The target was a TetR family transcriptional regulator from Bacteroidota, possibly a single domain of it.

Target sequence: MAKESAVRERILDVTSQLFAKQGYNSTGINQIISEAEIARASLYNHFPSKTDLLHAYVERKDENWFKELDSFLKKHKDPKQRILGIFDFRITRQIEEHFGGCPFVKVSTEISADELKAFQLVRNHKERLRNYISSLVSQIKITQQLLNADMLSETIYLLMEGATVSVNINKQKEALSTAKEIVQQLLV

Starting minibinder sequence: MRRLTPIEQENLDYSIGAAFYLRRIAAGLPLPPPWAGEATLAEQMRWLREHEPATYAEIRREQLRR

Folding the sequences together gives this model.
């Protein structure tokens, strides 16, 4: 039981490193088995297909992403500062990951259109992020009403996502810093 | 018209091997030698095609639809 959980986690750790380093399409099952140092039958028991690995990878990535975000933001009590802190969190992650972009977007561009569950897991992650932003916006009294709360939440989300694409392309943080500054002006 | 890449073929072969393995375990049936020892994935596939061709074809069709 504890041994099998540790084996499962080791498989996912190796899988996650390879998907990040070389991409989903360039990672074969035999490489995962070799680098995790496990028997093939052990992998059969945990993940009957690469698709099952993909699902577990996205699910764990989502869970960890929000746990780490919450930890990063706990120093900020004010909802405006928490929203701006999401941009700082993403800048920090992008620097650590060498401006590789959003791993959920990366995976979604690599997988076949037939991977319906994997796409749904990515959509669920992005919806969770939208809800996270919307919840914070709802706690702020906005004095200028050019954008209502729903429009402001969506604007923040879209700026954040677009900026992350730009950071990946340009290999520098400036698009996220600029998006943060714009959002700071919108939250007055 | 789309051919499987070597990695895609490897992943398909893996899923076929996994399905056969899990069927045997669920049925309480003994594992054939390629599943009980250190056989490679290629050796497992060769064994299936030679000894269980109908089962191989059935599982392959199922895995291609996933």

All structures and binding outcomes here came from computed predictions of the interface, and none was measured.

## Candidate 1: positions 18 and 44

In this binder, A to I at position 18 with Q to K at position 44 sharply reduced predicted binding. In the starting design, the first reference, binder A18 on helix 1 lay against target Y44 and P48, while binder Q44 on helix 3 hydrogen-bonded to that same tyrosine. The candidate could not be placed reliably on the target. Isoleucine may have crowded a space suited to a methyl group, though losing the glutamine could also have mattered.

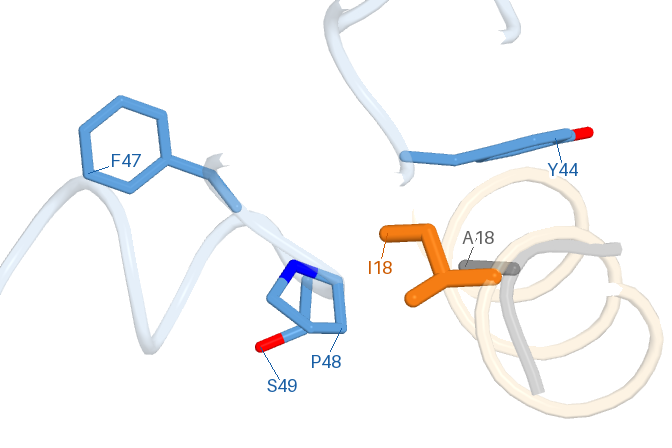
A to I at position 18, overlaid on the reference pose near target Y44, F47 and P48, with the old side chain gray, the new one orange and target residues blue. In every panel, a dashed line is a polar contact in that particular model; the text goes by what most predictions agree on, which may be fewer bonds.

## Candidate 2: positions 14 and 39

The predicted effect of Y to Q at position 14 and A to V at position 39 was strongly unfavorable. Binder Y14, on helix 1, had nestled among target I29, R40, L43, Y44, P48 and S49, hydrogen-bonding to the backbone of L43, Y44 and F47. Glutamine only touched I29 and hydrogen-bonded to R40, probably lacking the bulk to fill the site. In the binder's loop, V39 lost the backbone hydrogen bond that alanine had made to target R40. Binder Y21 also let go of target N45.

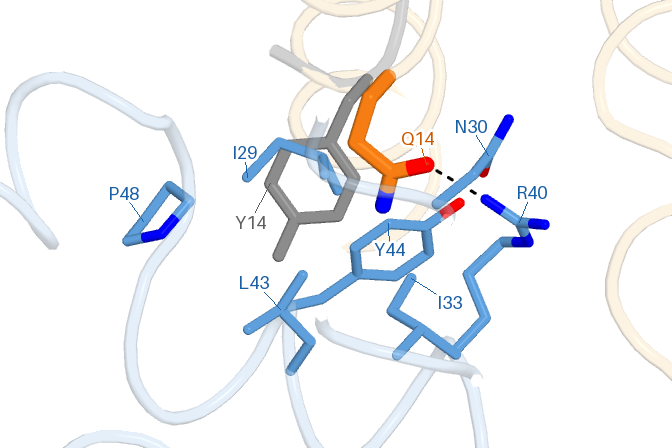
Y to Q at position 14, with target I29, R40, L43, Y44 and P48.

## Candidate 3: positions 41 and 44

When L to R at position 41 and Q to F at position 44 were introduced into the reference, modelled binding was greatly weakened. These helix 3 residues had rested against target R40 and hydrogen-bonded to target Y44, respectively. No dependable binding pose emerged. A new arginine might have been repelled by R40, and a phenylalanine side chain could not have reproduced the glutamine's hydrogen bond.

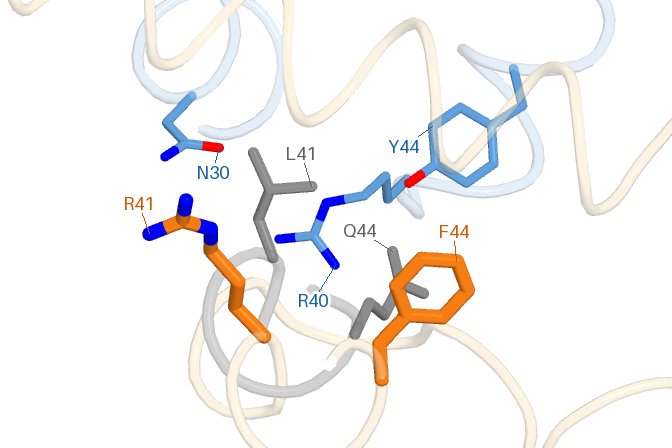
L to R at position 41 and Q to F at position 44, overlaid on the reference pose beside target N30, R40 and Y44.

## Candidate 4: positions 41 and 66

Given L to F at position 41 and R to F at position 66, the candidate was expected to fall far short of the reference in binding. Binder F41 still met target R40, as leucine had. At the binder's C-terminus, however, the salt bridge from R66 to target D52 disappeared, and the uncharged ring found no lasting partner. Binder Y14 also lost touch with target R40, and binder Y21 with target N45, suggesting that the disturbance spread to helix 1.

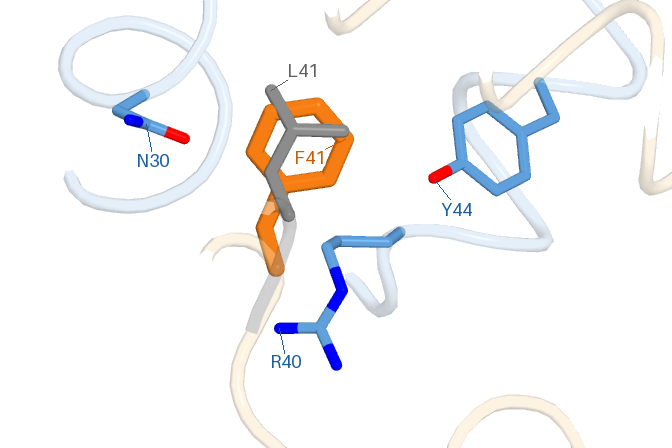
L to F at position 41, with target N30, R40 and Y44.

## Candidate 5: positions 10, 11 and 44

Predicted affinity after E to T at position 10, N to D at position 11 and Q to P at position 44 was much reduced. On helix 1, binder E10 had lain against target G28 and N30, hydrogen-bonding to N30 and the I29 and N30 backbone. Binder N11 had touched target K50 and hydrogen-bonded to the I29 backbone. The candidate's placement was uncertain. Threonine may have lacked glutamate's reach and charge, while proline could have distorted helix 3 besides removing the bond to target Y44.

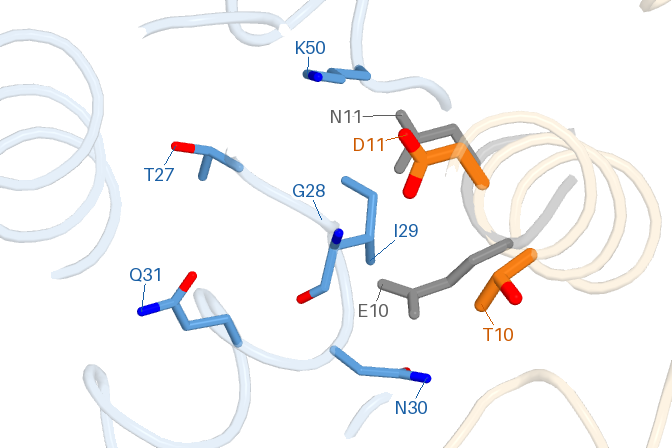
E to T at position 10 and N to D at position 11, overlaid on the reference pose near target G28, I29, N30 and K50.

## Candidate 6: positions 21, 41 and 66

The computed effect on binding of Y to I at position 21, L to Y at position 41 and R to Q at position 66 was strongly negative. Binder Y21, on helix 1, had covered target A41, Y44 and N45 and hydrogen-bonded to N45. Isoleucine offered neither a ring nor a hydroxyl. The other replacements enlarged the side chain beside target R40 and removed the charge that had paired with target D52. Without a trustworthy pose, their contributions could not be separated.

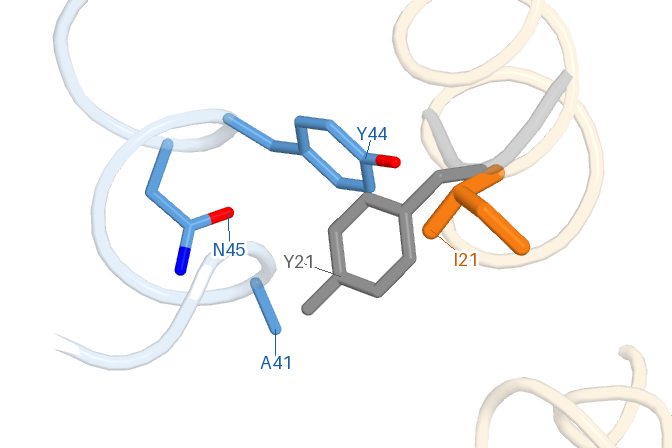
Y to I at position 21, with target A41, Y44 and N45.

## Candidate 7: positions 7 and 14

In this binder, I to T at position 7 with Y to L at position 14 greatly reduced predicted binding, and no convincing complex was modelled. Binder I7, early in helix 1, had leaned on target S26, and threonine offered less nonpolar surface. Leucine kept position 14 hydrophobic but could not supply the tyrosine hydroxyl. Together with the earlier glutamine, this suggested that the site wanted both a ring and a polar tip, although neither replacement was tested alone.

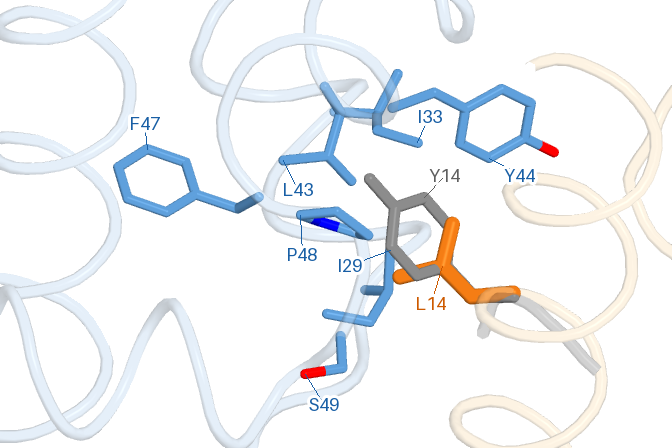
Y to L at position 14, with target I29, L43, Y44, F47 and P48.

## Candidate 8: positions 10, 11 and 22

For E to D at position 10, N to L at position 11 and L to A at position 22, the predicted effect on binding was highly unfavorable. The modelled complex was too uncertain to assign new contacts. Aspartate kept the charge of binder E10, but may have been too short to reach the backbone of target I29 and N30. Leucine put a larger, nonpolar group near target K50, and alanine trimmed the helix 1 side chain that had touched target P48.

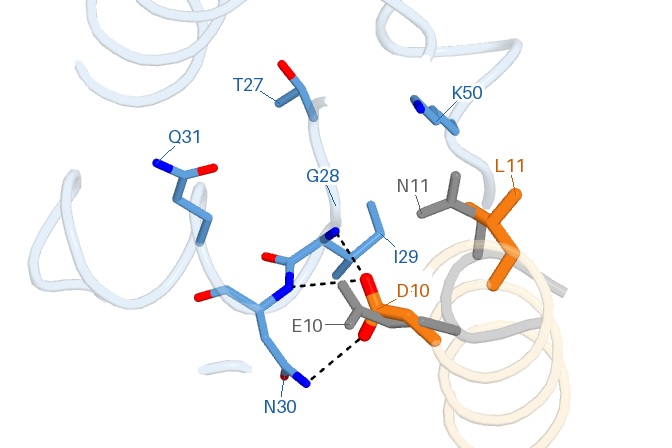
E to D at position 10 and N to L at position 11, with target G28, I29, N30 and K50.

## Candidate 9: positions 10, 18 and 39

When E to V at position 10, A to Q at position 18 and A to E at position 39 entered the reference, predicted binding was severely weakened. No reliable pose was found. Valine had no polar tip to offer target I29 and N30, and glutamine may have crowded target Y44 and P48. Binder A39 had engaged target R40 through its backbone, so a complementary charge there was not necessarily useful.

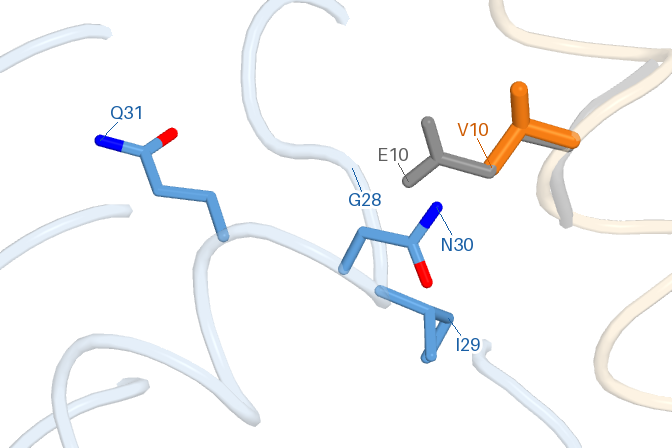
E to V at position 10, overlaid on the reference pose near target G28, I29 and N30.

## Candidate 10: positions 22 and 38

Given L to R at position 22 and E to D at position 38, the candidate was expected to surpass the reference in binding. Binder R22 kept leucine's contact with target P48 and added hydrogen bonds to the backbone of target Y44 and N45. These lie near the end of a target helix, where free carbonyls can suit arginine's donor groups. That probably explained the gain, since loop position 38 made no persistent contact as either acid, though the replacements were not separated. Binder Y14 lost its contact with target R40. This candidate became the reference.

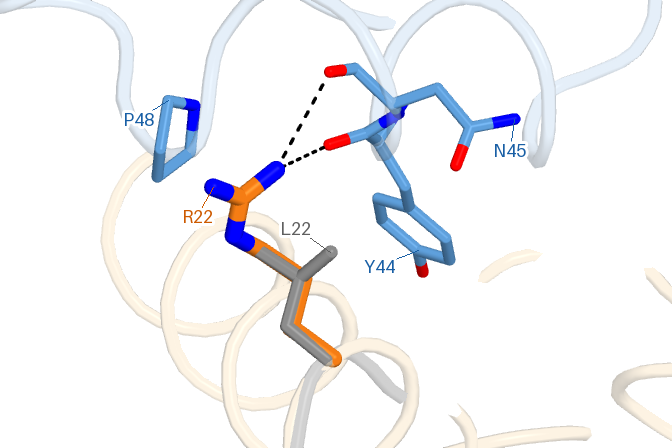
L to R at position 22, with target Y44, N45 and P48.

## Candidate 11: positions 11, 35 and 37

Predicted affinity after N to A at position 11, W to F at position 35 and G to E at position 37 was improved. Binder A11 touched target K50, as asparagine had in the reference. On helix 2, F35 took over tryptophan's contact with target Y44, and position 37 still had no steady partner. These contacts did not explain the gain. Elsewhere, binder I7 newly met target T27, binder E10 settled against target I29, and binder D38 reached target A39, perhaps reflecting a closer overall fit. All three replacements were carried into the new reference.

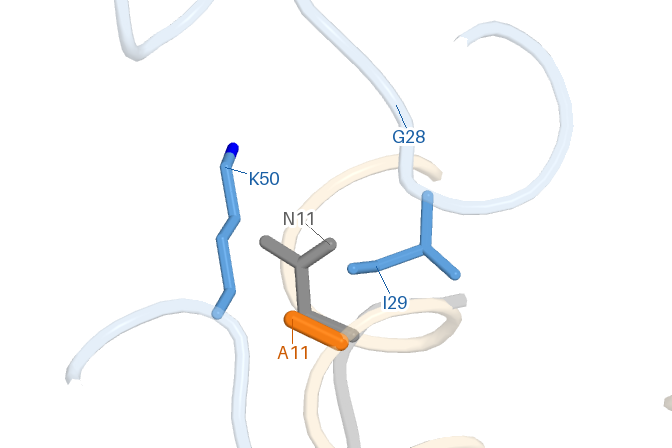
N to A at position 11, with target G28, I29 and K50.

## Candidate 12: positions 35, 44 and 66

The modelled effect of F to A at position 35, Q to M at position 44 and R to V at position 66 on binding was strongly negative. Binder A35 no longer reached target Y44, and binder M44 only grazed target R40 and Y44, without glutamine's hydrogen bond. Binder Y21 and R22 also lost contacts with target N45. Weaker support around Y44 seemed the likelier cause, because binder R66 had by then only brushed target D52 before valine removed that contact.

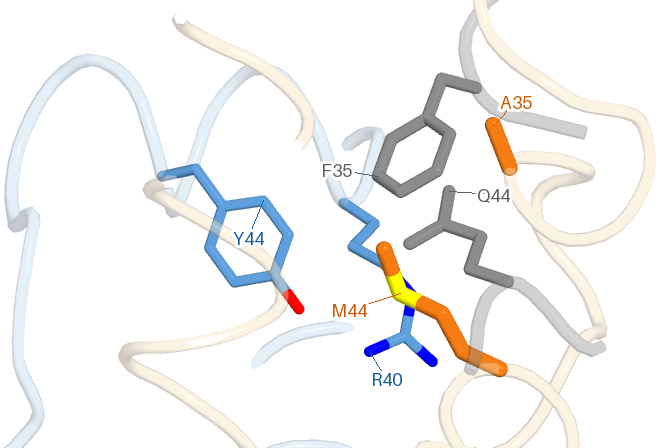
Q to M at position 44 and F to A at position 35, with target R40 and Y44.

## Candidate 13: positions 38 and 41

In this binder, D to V at position 38 with L to D at position 41 markedly reduced predicted binding. In the reference, binder D38 lay against target A39 and R40 and hydrogen-bonded to the R40 and A41 backbone. Valine kept none of this. Binder D41 gave up leucine's contact with target R40 and hydrogen-bonded to target N30 instead. Binder A39 lost its bond to R40 and binder F35 its contact with target Y44, suggesting that this whole edge had loosened.

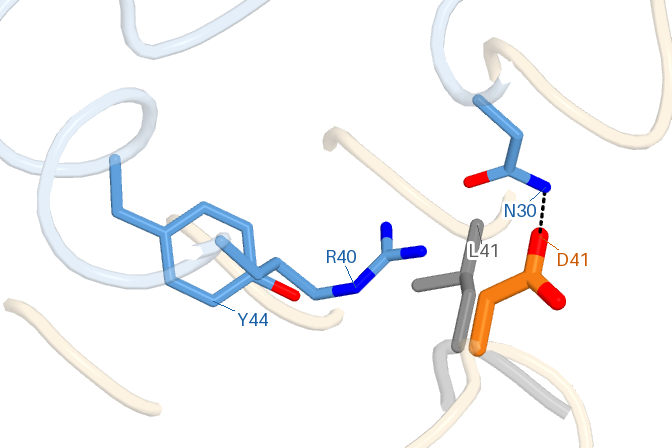
L to D at position 41, with target N30, R40 and Y44.

## Candidate 14: positions 10 and 18

The predicted effect on binding of E to Y at position 10 and A to V at position 18 was very unfavorable, leaving no credible pose. Binder E10 had sat at the start of a target helix, by I29 and N30, where exposed backbone NH groups suit a carboxylate. Tyrosine was probably a poor substitute. Valine, like isoleucine and glutamine before it, may have been too large beside target Y44 and P48.

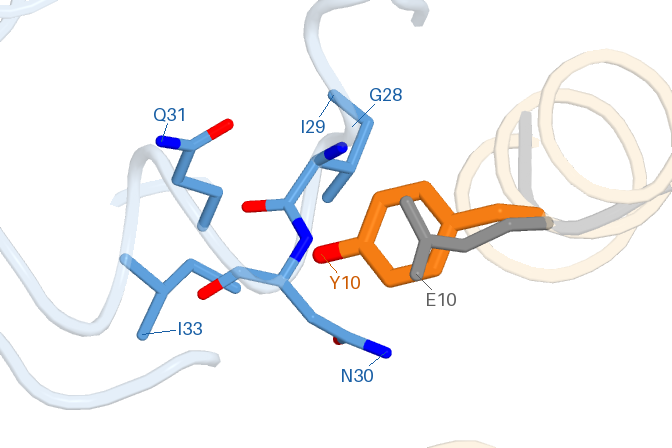
E to Y at position 10, overlaid on the reference pose near target G28, I29 and N30.

## Candidate 15: positions 17 and 22

When G to L at position 17 and R to W at position 22 were introduced into the reference, computed binding was greatly weakened and the pose became uncertain. Binder G17, on helix 1, had only skimmed target Y44, but leucine may have needed more room than was available. Tryptophan was unlikely to reproduce arginine's hydrogen bonds to the backbone of target Y44 and N45.

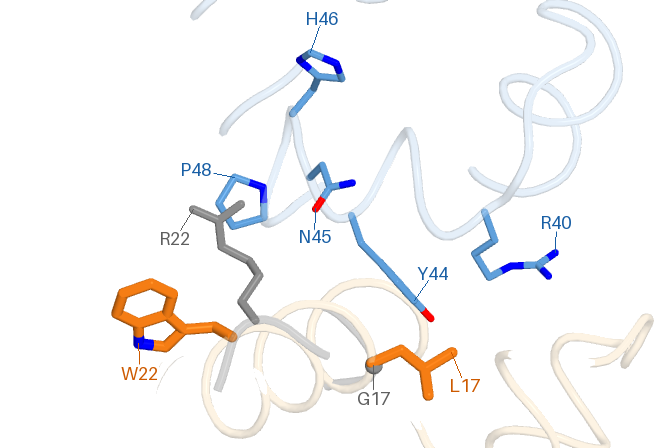
R to W at position 22 and G to L at position 17, overlaid on the reference pose near target Y44, N45 and P48.

## The resulting design

Candidate 11 was the best overall, with a confidently modelled interface and far better predicted binding than the start. It carried N to A at position 11, L to R at position 22, W to F at position 35, G to E at position 37 and E to D at position 38.

Final sequence: MRRLTPIEQEALDYSIGAAFYRRRIAAGLPLPPPFAEDATLAEQMRWLREHEPATYAEIRREQLRR

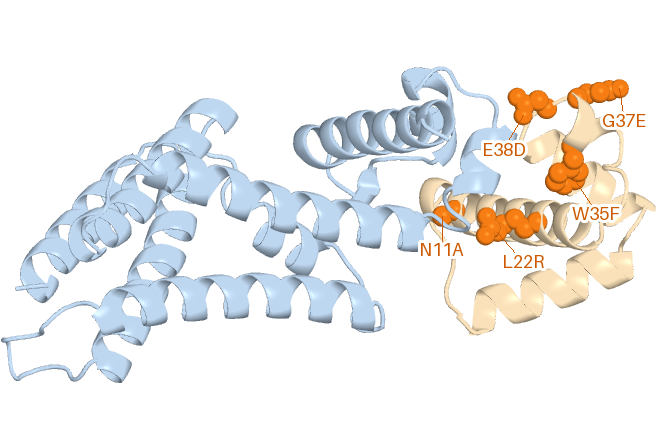
The whole final complex, with the target pale blue, the binder pale orange and side chains differing from the start as orange spheres.

## What the predictions favored

Every candidate combined replacements, so preferences at single positions remained inferences. Binder helix 1 carried most of the interface. The predictions favored glutamate at position 10 for the backbone of target I29 and N30, tyrosine at 14 among target I29, L43, Y44 and P48, tyrosine at 21 against target N45, and arginine at 22 for the Y44 and N45 backbone. Small residues suited binder positions 17 and 18, while isoleucine at 7 and alanine at 11 supplied nonpolar contacts at the edge.

Beyond that helix, the favored arrangement flanked target Y44 with an aromatic ring at binder position 35 and glutamine at 44. It held target R40 with binder D38, L41 and the backbone of A39. The predictions argued against adding bulk at binder positions 17 and 18, shortening or neutralizing E10, removing the rings at 14, 21 and 35, putting a charge at 41, or giving up the hydrogen-bonding side chains at 22, 38 and 44.